User: Which surface of the transcription antitermination protein NusB does this nanobody cover?
Target: MRWSSREPAVTATRRRSGRRHRGRELALRVLFELEGSAKDPEKTLLYQADDMGAAADVLAFARSLVWGTLRQLDTIEASISAASVHWRLEEIGKVERAVLRLGGYELLFEPSVPAAVVIDESVELAKAYAGGEAAGYVNGVLGHIAEQQRVGRAAQ
Starting nanobody: QVQLVESGGGLVQAGDSLRLACAASGIIFSIYAMGWFRQAPGKEREYIARILRDGTTTYYADSVKGRYTISRDNAKNTAYLQMNSLKPEDTANYYCAAALFPSDADRAETYSYWGQGTQVTVSS

Backbone model:
Amino acid sequence: MRWSSREPAVTATRRRSGRRHRGRELALRVLFELEGSAKDPEKTLLYQADDMGAAADVLAFARSLVWGTLRQLDTIEASISAASVHWRLEEIGKVERAVLRLGGYELLFEPSVPAAVVIDESVELAKAYAGGEAAGYVNGVLGHIAEQQRVGRAAQ
Amino acid sequence: QVQLVESGGGLVQAGDSLRLACAASGIIFSIYAMGWFRQAPGKEREYIARILRDGTTTYYADSVKGRYTISRDNAKNTAYLQMNSLKPEDTANYYCAAALFPSDADRAETYSYWGQGTQVTVSS
């Protein structure tokens, strides 16, 4: 069935992950709007949060994601490019770029978040905003980055 | 209020060097990639160089490779363009620019903020 057939753990986590999902959605909207614009990241974040009716904790989470992504963007884009064998970053859709930057940030710099959660959330955002082909591409690239992280953590 | 202010332009002889500076204010400089473009009268704006946030990853247009060096000092919120072995065809108005998303940053459309430009004139 559609929504009601979700796993019980997803439903229980959904209350927290619903806010986390909304935070990721807010961060996605901000990163999407910032590309190719002369807009201030913090002002854009506040405008988008107001437009979504985001609660304070949703906004705080999205702010962390946006600023973390922007500060680490060079490293994130290098990892995306290394993982994307067939396409240069500028050759894919704007939504896909934003989702990959956000998901890449979490995979590379948020080790406390399980990689499967980051990938599932990123794929859902790509599907919602750009469709199934975009979702498949995002899954492949982030999956590769997650595997590279597992190898890199072997020294710990 | 975001401002990028170029300085260091002027009139020089062929073979001379110049160093341009781009002082930034009103932004958190360290989260932007910085680029330089130039525009000669009657010509389209030309990409010259860009430098990523870490200050070590750099890219150059073929027309200036080996002669120009881009650098940045995040503590001073300033980007620099060292121009050596200048030629008359380097005569142009030089612009610095800032971009959050550097993946297409040899294209002007990628840059969010622009300076007013500084004139470099190279005589024979």
């Amino acid at each position: 069935m559609r929504w009601s057939s979700r796993e019980p753990a997803v439903t229980a986590t959904r209350r927290r992950s619903g806010r986390r999902h909304r935070g990721r959605e807010l961060a996605l909207r901000v990163l999407f709007e910032l590309e190719g614009s002369a807009k201030d990241p913090e002002k854009t974040l506040l405008y988008q949060a107001d437009d979504m009716g985001a609660a304070a904790d949703v906004l705080a989470f999205a702010r962390s994601l946006v600023w973390g992504t922007l500060r680490q963007l060079d490293t994130i884009e290098a990892s995306i490019s290394a993982a994307s064998v067939h396409w240069r970053l500028e050759e894919i859709g704007k939504v896909e770029r934003a989702v990959l930057r956000l998901g890449g940030y979490e995979l590379l710099f948020e080790p406390s978040v399980p990689a499967a959660v980051v990938i599932d959330e990123s794929v859902e955002l790509a599907k919602a905003y750009a469709g199934g082909e975009a979702a498949g591409y995002v899954n492949g690239v982030l999956g590769h980055i997650a595997e590279q992280q597992r190898v890199g953590r072997a020294a710990q | 209020q975001v401002q990028l202010v170029e300085s260091g332009g002027g009139l020089v002889q062929a073979g001379d060097s110049l160093r341009l500076a781009c002082a930034a204010s009103g932004i958190i400089f360290s989260i932007y990639a910085m680029g330089w473009f130039r525009q000669a009268p009657g010509k389209e704006r030309e990409y010259i160089a860009r430098i990523l946030r870490d200050g070590t990853t750099t890219y150059y247009a073929d027309s200036v490779k080996g002669r120009y060096t881009i650098s940045r000092d995040n503590a001073k919120n300033t980007a620099y363009l060292q121009m050596n072995s200048l030629k008359p065809e380097d005569t142009a108005n030089y612009y610095c620019a800032a971009a959050l998303f550097p993946s297409d940053a040899d294209r002007a459309e990628t840059y969010s903020y622009w300076g007013q430009g500084t004139q470099v004139t190279v005589s024979s």

Expert: A largely helical patch, including the target's L34, W67, L70, L73, D74 and R101, plus the loop around A38. Numbering runs sequentially along each chain, without an antibody scheme. Every structure and binding effect here is computed, not measured.

User: The binder's R53, in CDR2, forms a salt bridge with the target's D74, hydrogen-bonds to L70's backbone and touches L73. S112, in CDR3, hydrogen-bonds to S37's backbone and touches A38. Does R53→L with S112→L improve binding?

Expert: No, a large regression is predicted, and no reliable pose emerges. Leucine side chains can make none of those polar bonds, though either mutation could be responsible.

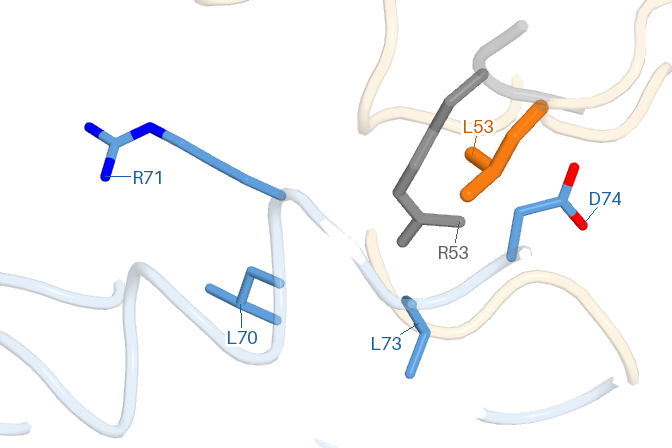
R53→L beside the target's L70, R71, L73 and D74, with the old side chain gray, the new one orange and target residues blue. Only one of the repeated predictions is pictured each time, with dashes for its possible hydrogen bonds; a bond that most other predictions lack is treated as absent in the text.

User: S103 in CDR3 grazes the target's E77, L89, E90 and R101. Is S103→E a gain-of-affinity mutation?

Expert: No, predicted affinity falls sharply, and the binder's placement becomes uncertain. The new negative charge may be repelled by E77 and E90.

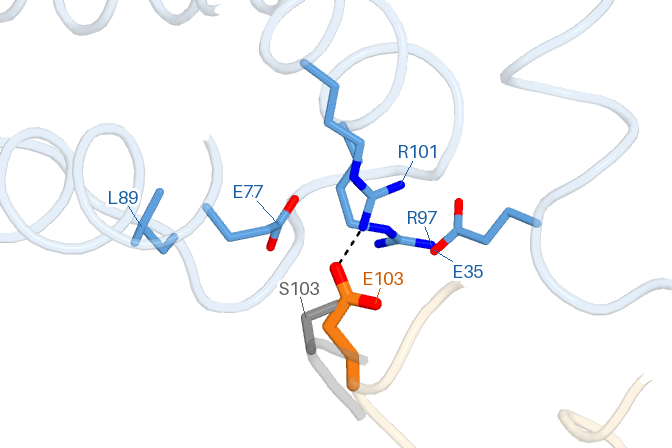
S103→E with the target's E35, E77, L89, R97 and R101.

User: Y111 in CDR3 has no stable contact with NusB. Does the Y111→W variant hold on as well as before?

Expert: Yes, and it is predicted to hold better, so it becomes the parent. Tryptophan makes no lasting contact either, leaving the gain unexplained.

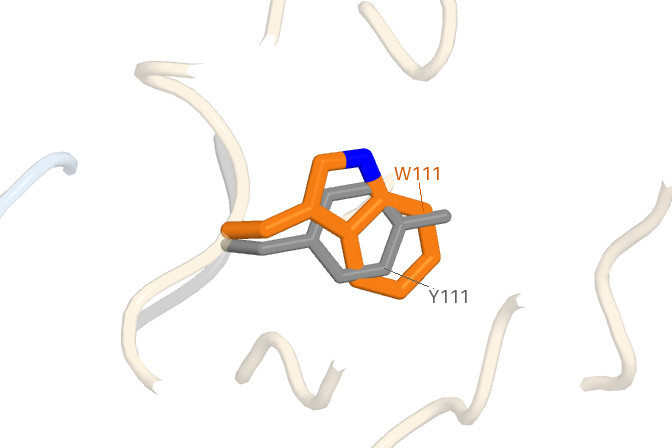
Y111→W, with no target residue near enough to draw.

User: If S103→G, removing the serine that skims the target's L89, E90 and R101, were the only difference from the parent, would binding remain the same?

Expert: Yes, about the same in the predictions, and the parent stays. Glycine loses those light contacts, suggesting that serine contributes little.

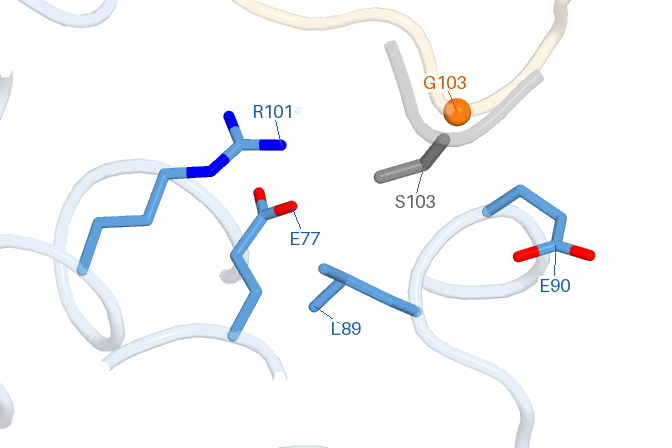
S103→G with the target's E77, L89, E90 and R101.

User: A105 in CDR3 makes no consistent target contact. Is A105→T an improvement?

Expert: No, modelled binding is about level, so alanine stays. Threonine rests against the target's E90, but the binder's D104 now also sits near that like charge, perhaps cancelling any benefit.

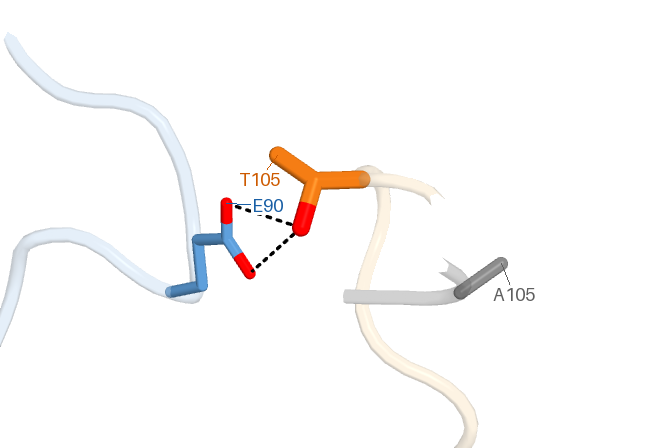
A105→T by the target's E90, with the old binder laid onto the new pose.

User: F101 in CDR3 nestles against the target's L34, E35, L73 and R101. Does F101→L raise affinity?

Expert: No, computed affinity drops steeply. Leucine keeps those neighbors and adds L31 and L70, while the binder's Y113 gains a hydrogen bond to A38's backbone. The contacts don't explain the loss; perhaps a flat aromatic ring fits this site better.

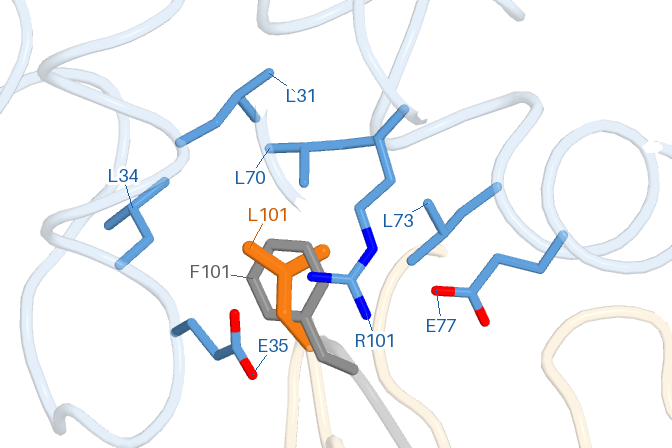
F101→L among the target's L31, L34, E35, L70, L73, E77 and R101.

User: D54 in CDR2 sits near the target's similarly charged D74, and Y113 in CDR3 lies against A38. With D54→P and Y113→L, does the binder hold on as well?

Expert: No, it is expected to hold far less well. Proline only brushes D74, leucine hardly reaches A38, and the binder's D104 nears E90. Any relief from repulsion may be outweighed by a constrained CDR2 or the lost tyrosine packing; the two mutations can't be separated.

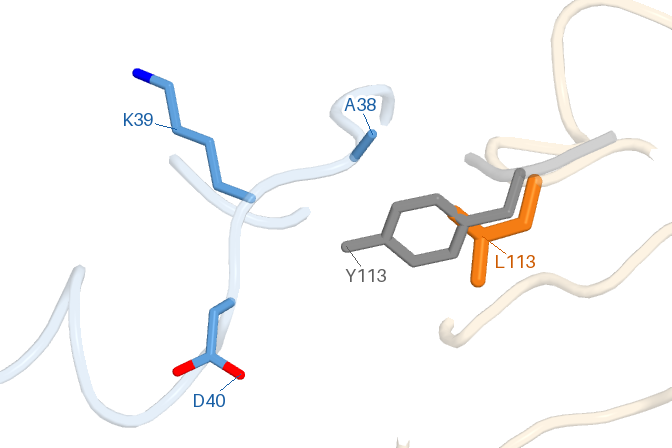
Y113→L beside the target's A38, K39 and D40.

User: L100 in CDR3 leans on the target's L34 and L70. Would binding stay the same with only L100→I?

Expert: No, it is predicted to decrease. Isoleucine makes only glancing contact with L34, P41, L70 and L73. It is equally hydrophobic but branches nearer the backbone, which probably spoils the fit.

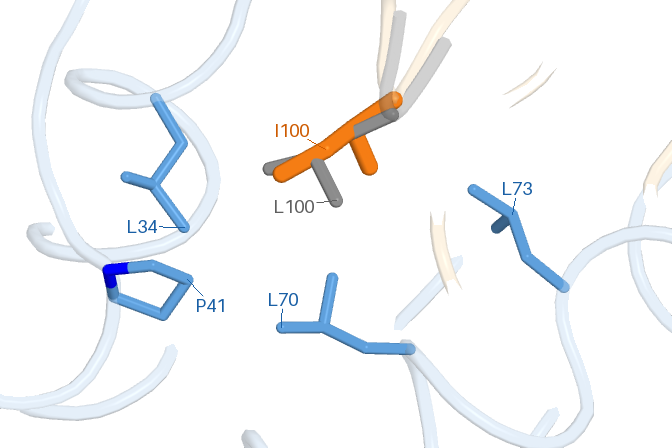
L100→I with the target's L34, P41, L70 and L73.

User: Does F101→P, replacing the ring that meets the target's L34, E35, L73 and R101, improve binding?

Expert: No, the prediction is far worse, with no dependable pose. Like leucine, proline lacks the aromatic ring, and it may also distort CDR3.

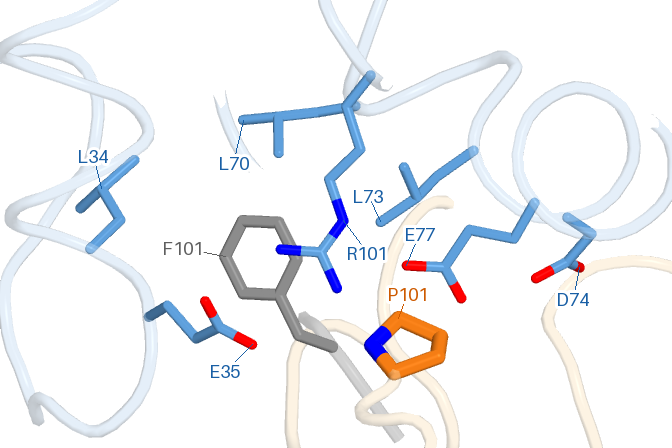
F101→P laid onto the parent's pose, with the target's L34, E35, L70, L73, D74, E77 and R101.

User: L52 in CDR2 rests on the target's D74. Does L52→K increase affinity?

Expert: No, it greatly reduces predicted affinity, and the complex can't be modelled with confidence. Lysine could in principle pair with aspartate, but R53 already does, and this position may need nonpolar packing instead.

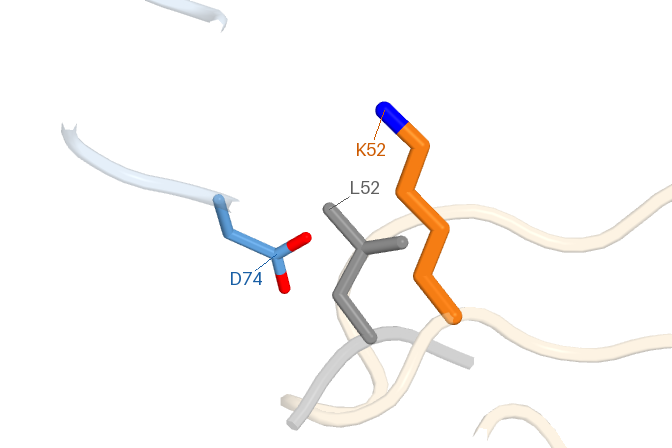
L52→K beside the target's D74.

User: With L52→N at that same contact with D74, is the hold as good as the parent's?

Expert: No, the modelled hold is much weaker. Asparagine still touches D74 and even hydrogen-bonds to it. Together with lysine, this suggests that leucine's shape and hydrophobicity matter more than a polar partner for D74.

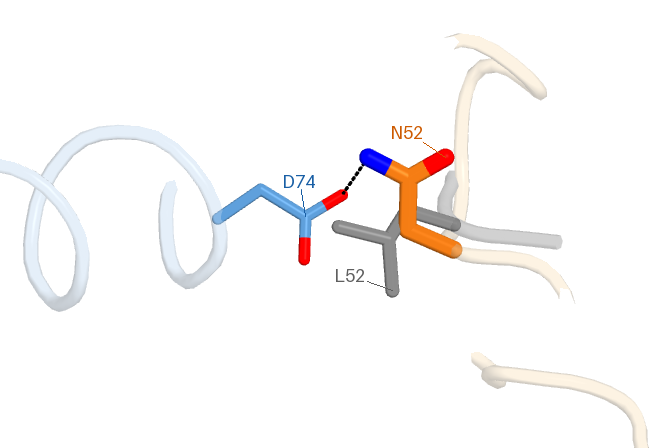
L52→N beside the target's D74.

User: R53 also hydrogen-bonds to the target's D74 through its backbone, besides the salt bridge and the contacts with L70 and L73. Would R53→P alone leave binding unchanged?

Expert: No, predicted binding would fall a long way, and no convincing pose appears. Proline has neither a positive charge nor a backbone NH. Both variants lacking this arginine fare badly, consistent with it anchoring CDR2.

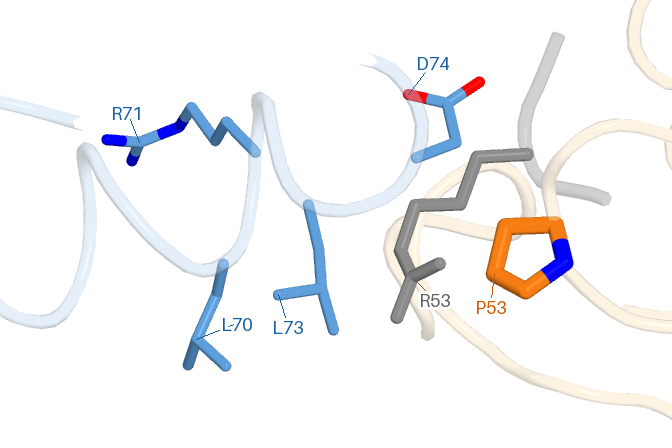
R53→P with the target's L70, R71, L73 and D74.

User: I28 in CDR1 sits against the target's W67, and S103 lightly touches L89, E90 and R101. Is I28→T with S103→L an improvement?

Expert: Yes, a predicted improvement, and both mutations enter the parent. Threonine keeps the W67 contact, and leucine settles against L89 and E90, although the binder's D104 comes near E90's like charge. Leucine may supply packing that serine and glycine lack, without glutamate's charge, but neither mutation is tested alone.

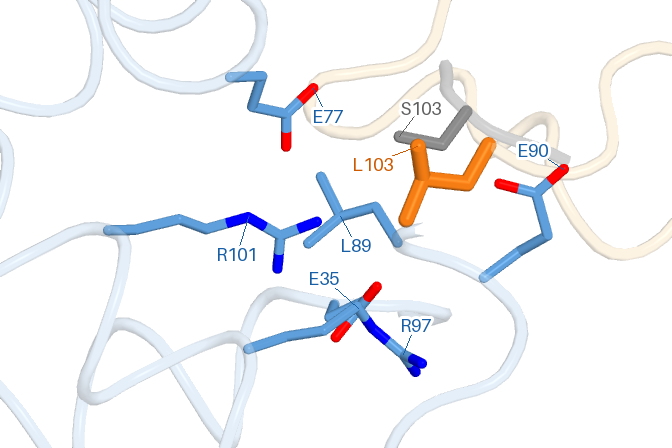
S103→L with the target's E35, E77, L89, E90, R97 and R101.

User: P102 in CDR3 has no persistent contact with NusB. Is P102→V a gain in affinity?

Expert: Yes, computed affinity improves, and this variant becomes the parent. Valine has no steady contact either, but the binder's D104 no longer lies against the target's E90. Replacing proline may let the loop shift and ease that repulsion.

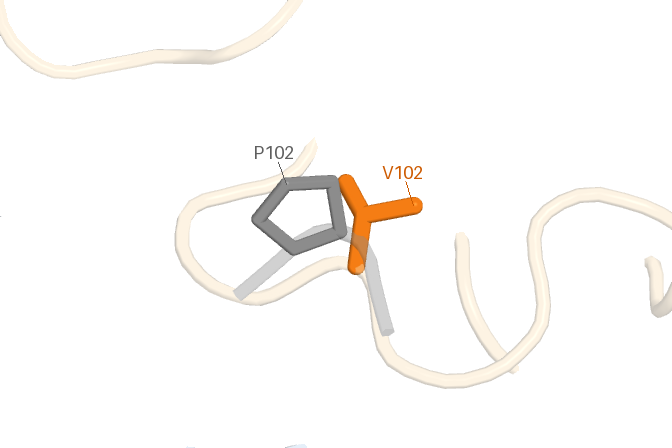
P102→V, with no target residue within drawing range.

User: The binder's F101 contacts the target's L34, E35, L73 and R101, while L103 contacts L89, E90 and R97. Does F101→N with L103→N hold on as well?

Expert: No, far less well in the predictions. N101 retains E35 and R101 but loses L34 and L73. N103 hydrogen-bonds to E35 and R101 and still touches E90 and R97, but loses L89. The new bonds apparently can't replace hydrophobic packing, though each mutation's share is unknown.

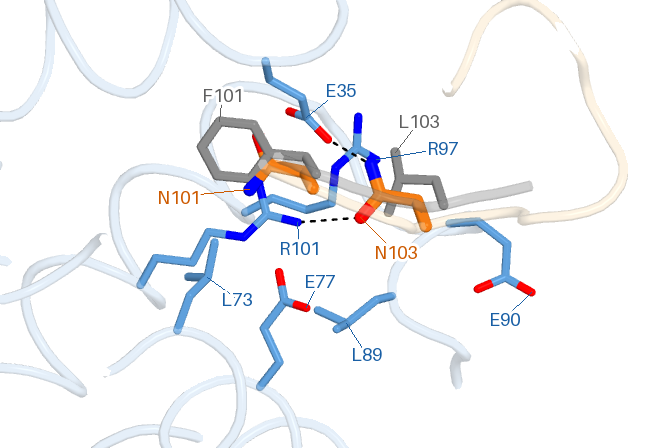
F101→N and L103→N with the target's E35, L73, E77, L89, E90, R97 and R101.

User: Which design is best overall?

Expert: The one carrying I28→T, P102→V, S103→L and Y111→W. It is predicted to bind far better than the start, with a confidently modelled interface.
Final nanobody: QVQLVESGGGLVQAGDSLRLACAASGITFSIYAMGWFRQAPGKEREYIARILRDGTTTYYADSVKGRYTISRDNAKNTAYLQMNSLKPEDTANYYCAAALFVLDADRAETWSYWGQGTQVTVSS

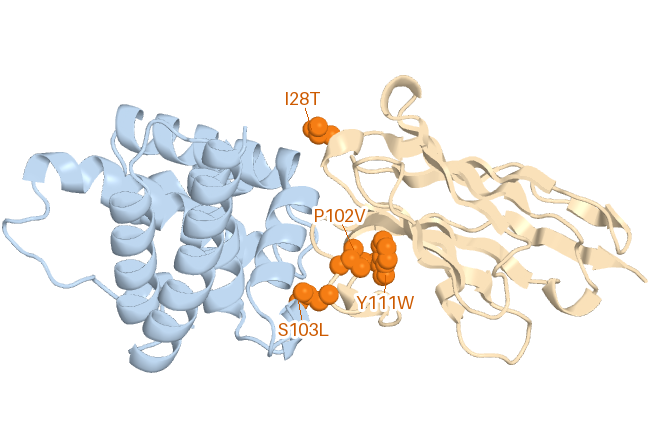
The whole final complex, with the target pale blue, the binder pale orange and side chains that differ from the start as orange spheres.

User: What does this target want from a binder?

Expert: In CDR3, the predictions favor aromatic F101 against the target's L34, E35, L73 and R101, with L100 on L34. Leucine at 103 adds packing on L89, though its benefit is seen only alongside T28. In CDR2, they favor nonpolar L52 and positively charged R53 at the target's D74.

At the edges, the binder's T28 and I31 cover W67, while S112 and Y113 hydrogen-bond to the backbone of S37 and A38; none of these positions is tested alone. V102 and W111 are favored without steady contact.

The predictions disfavor glutamate at 103, lysine or asparagine at 52, isoleucine at 100, proline at 53 and replacing the ring at 101. Above all, they argue against trading well-fitted hydrophobic side chains for extra hydrogen bonds.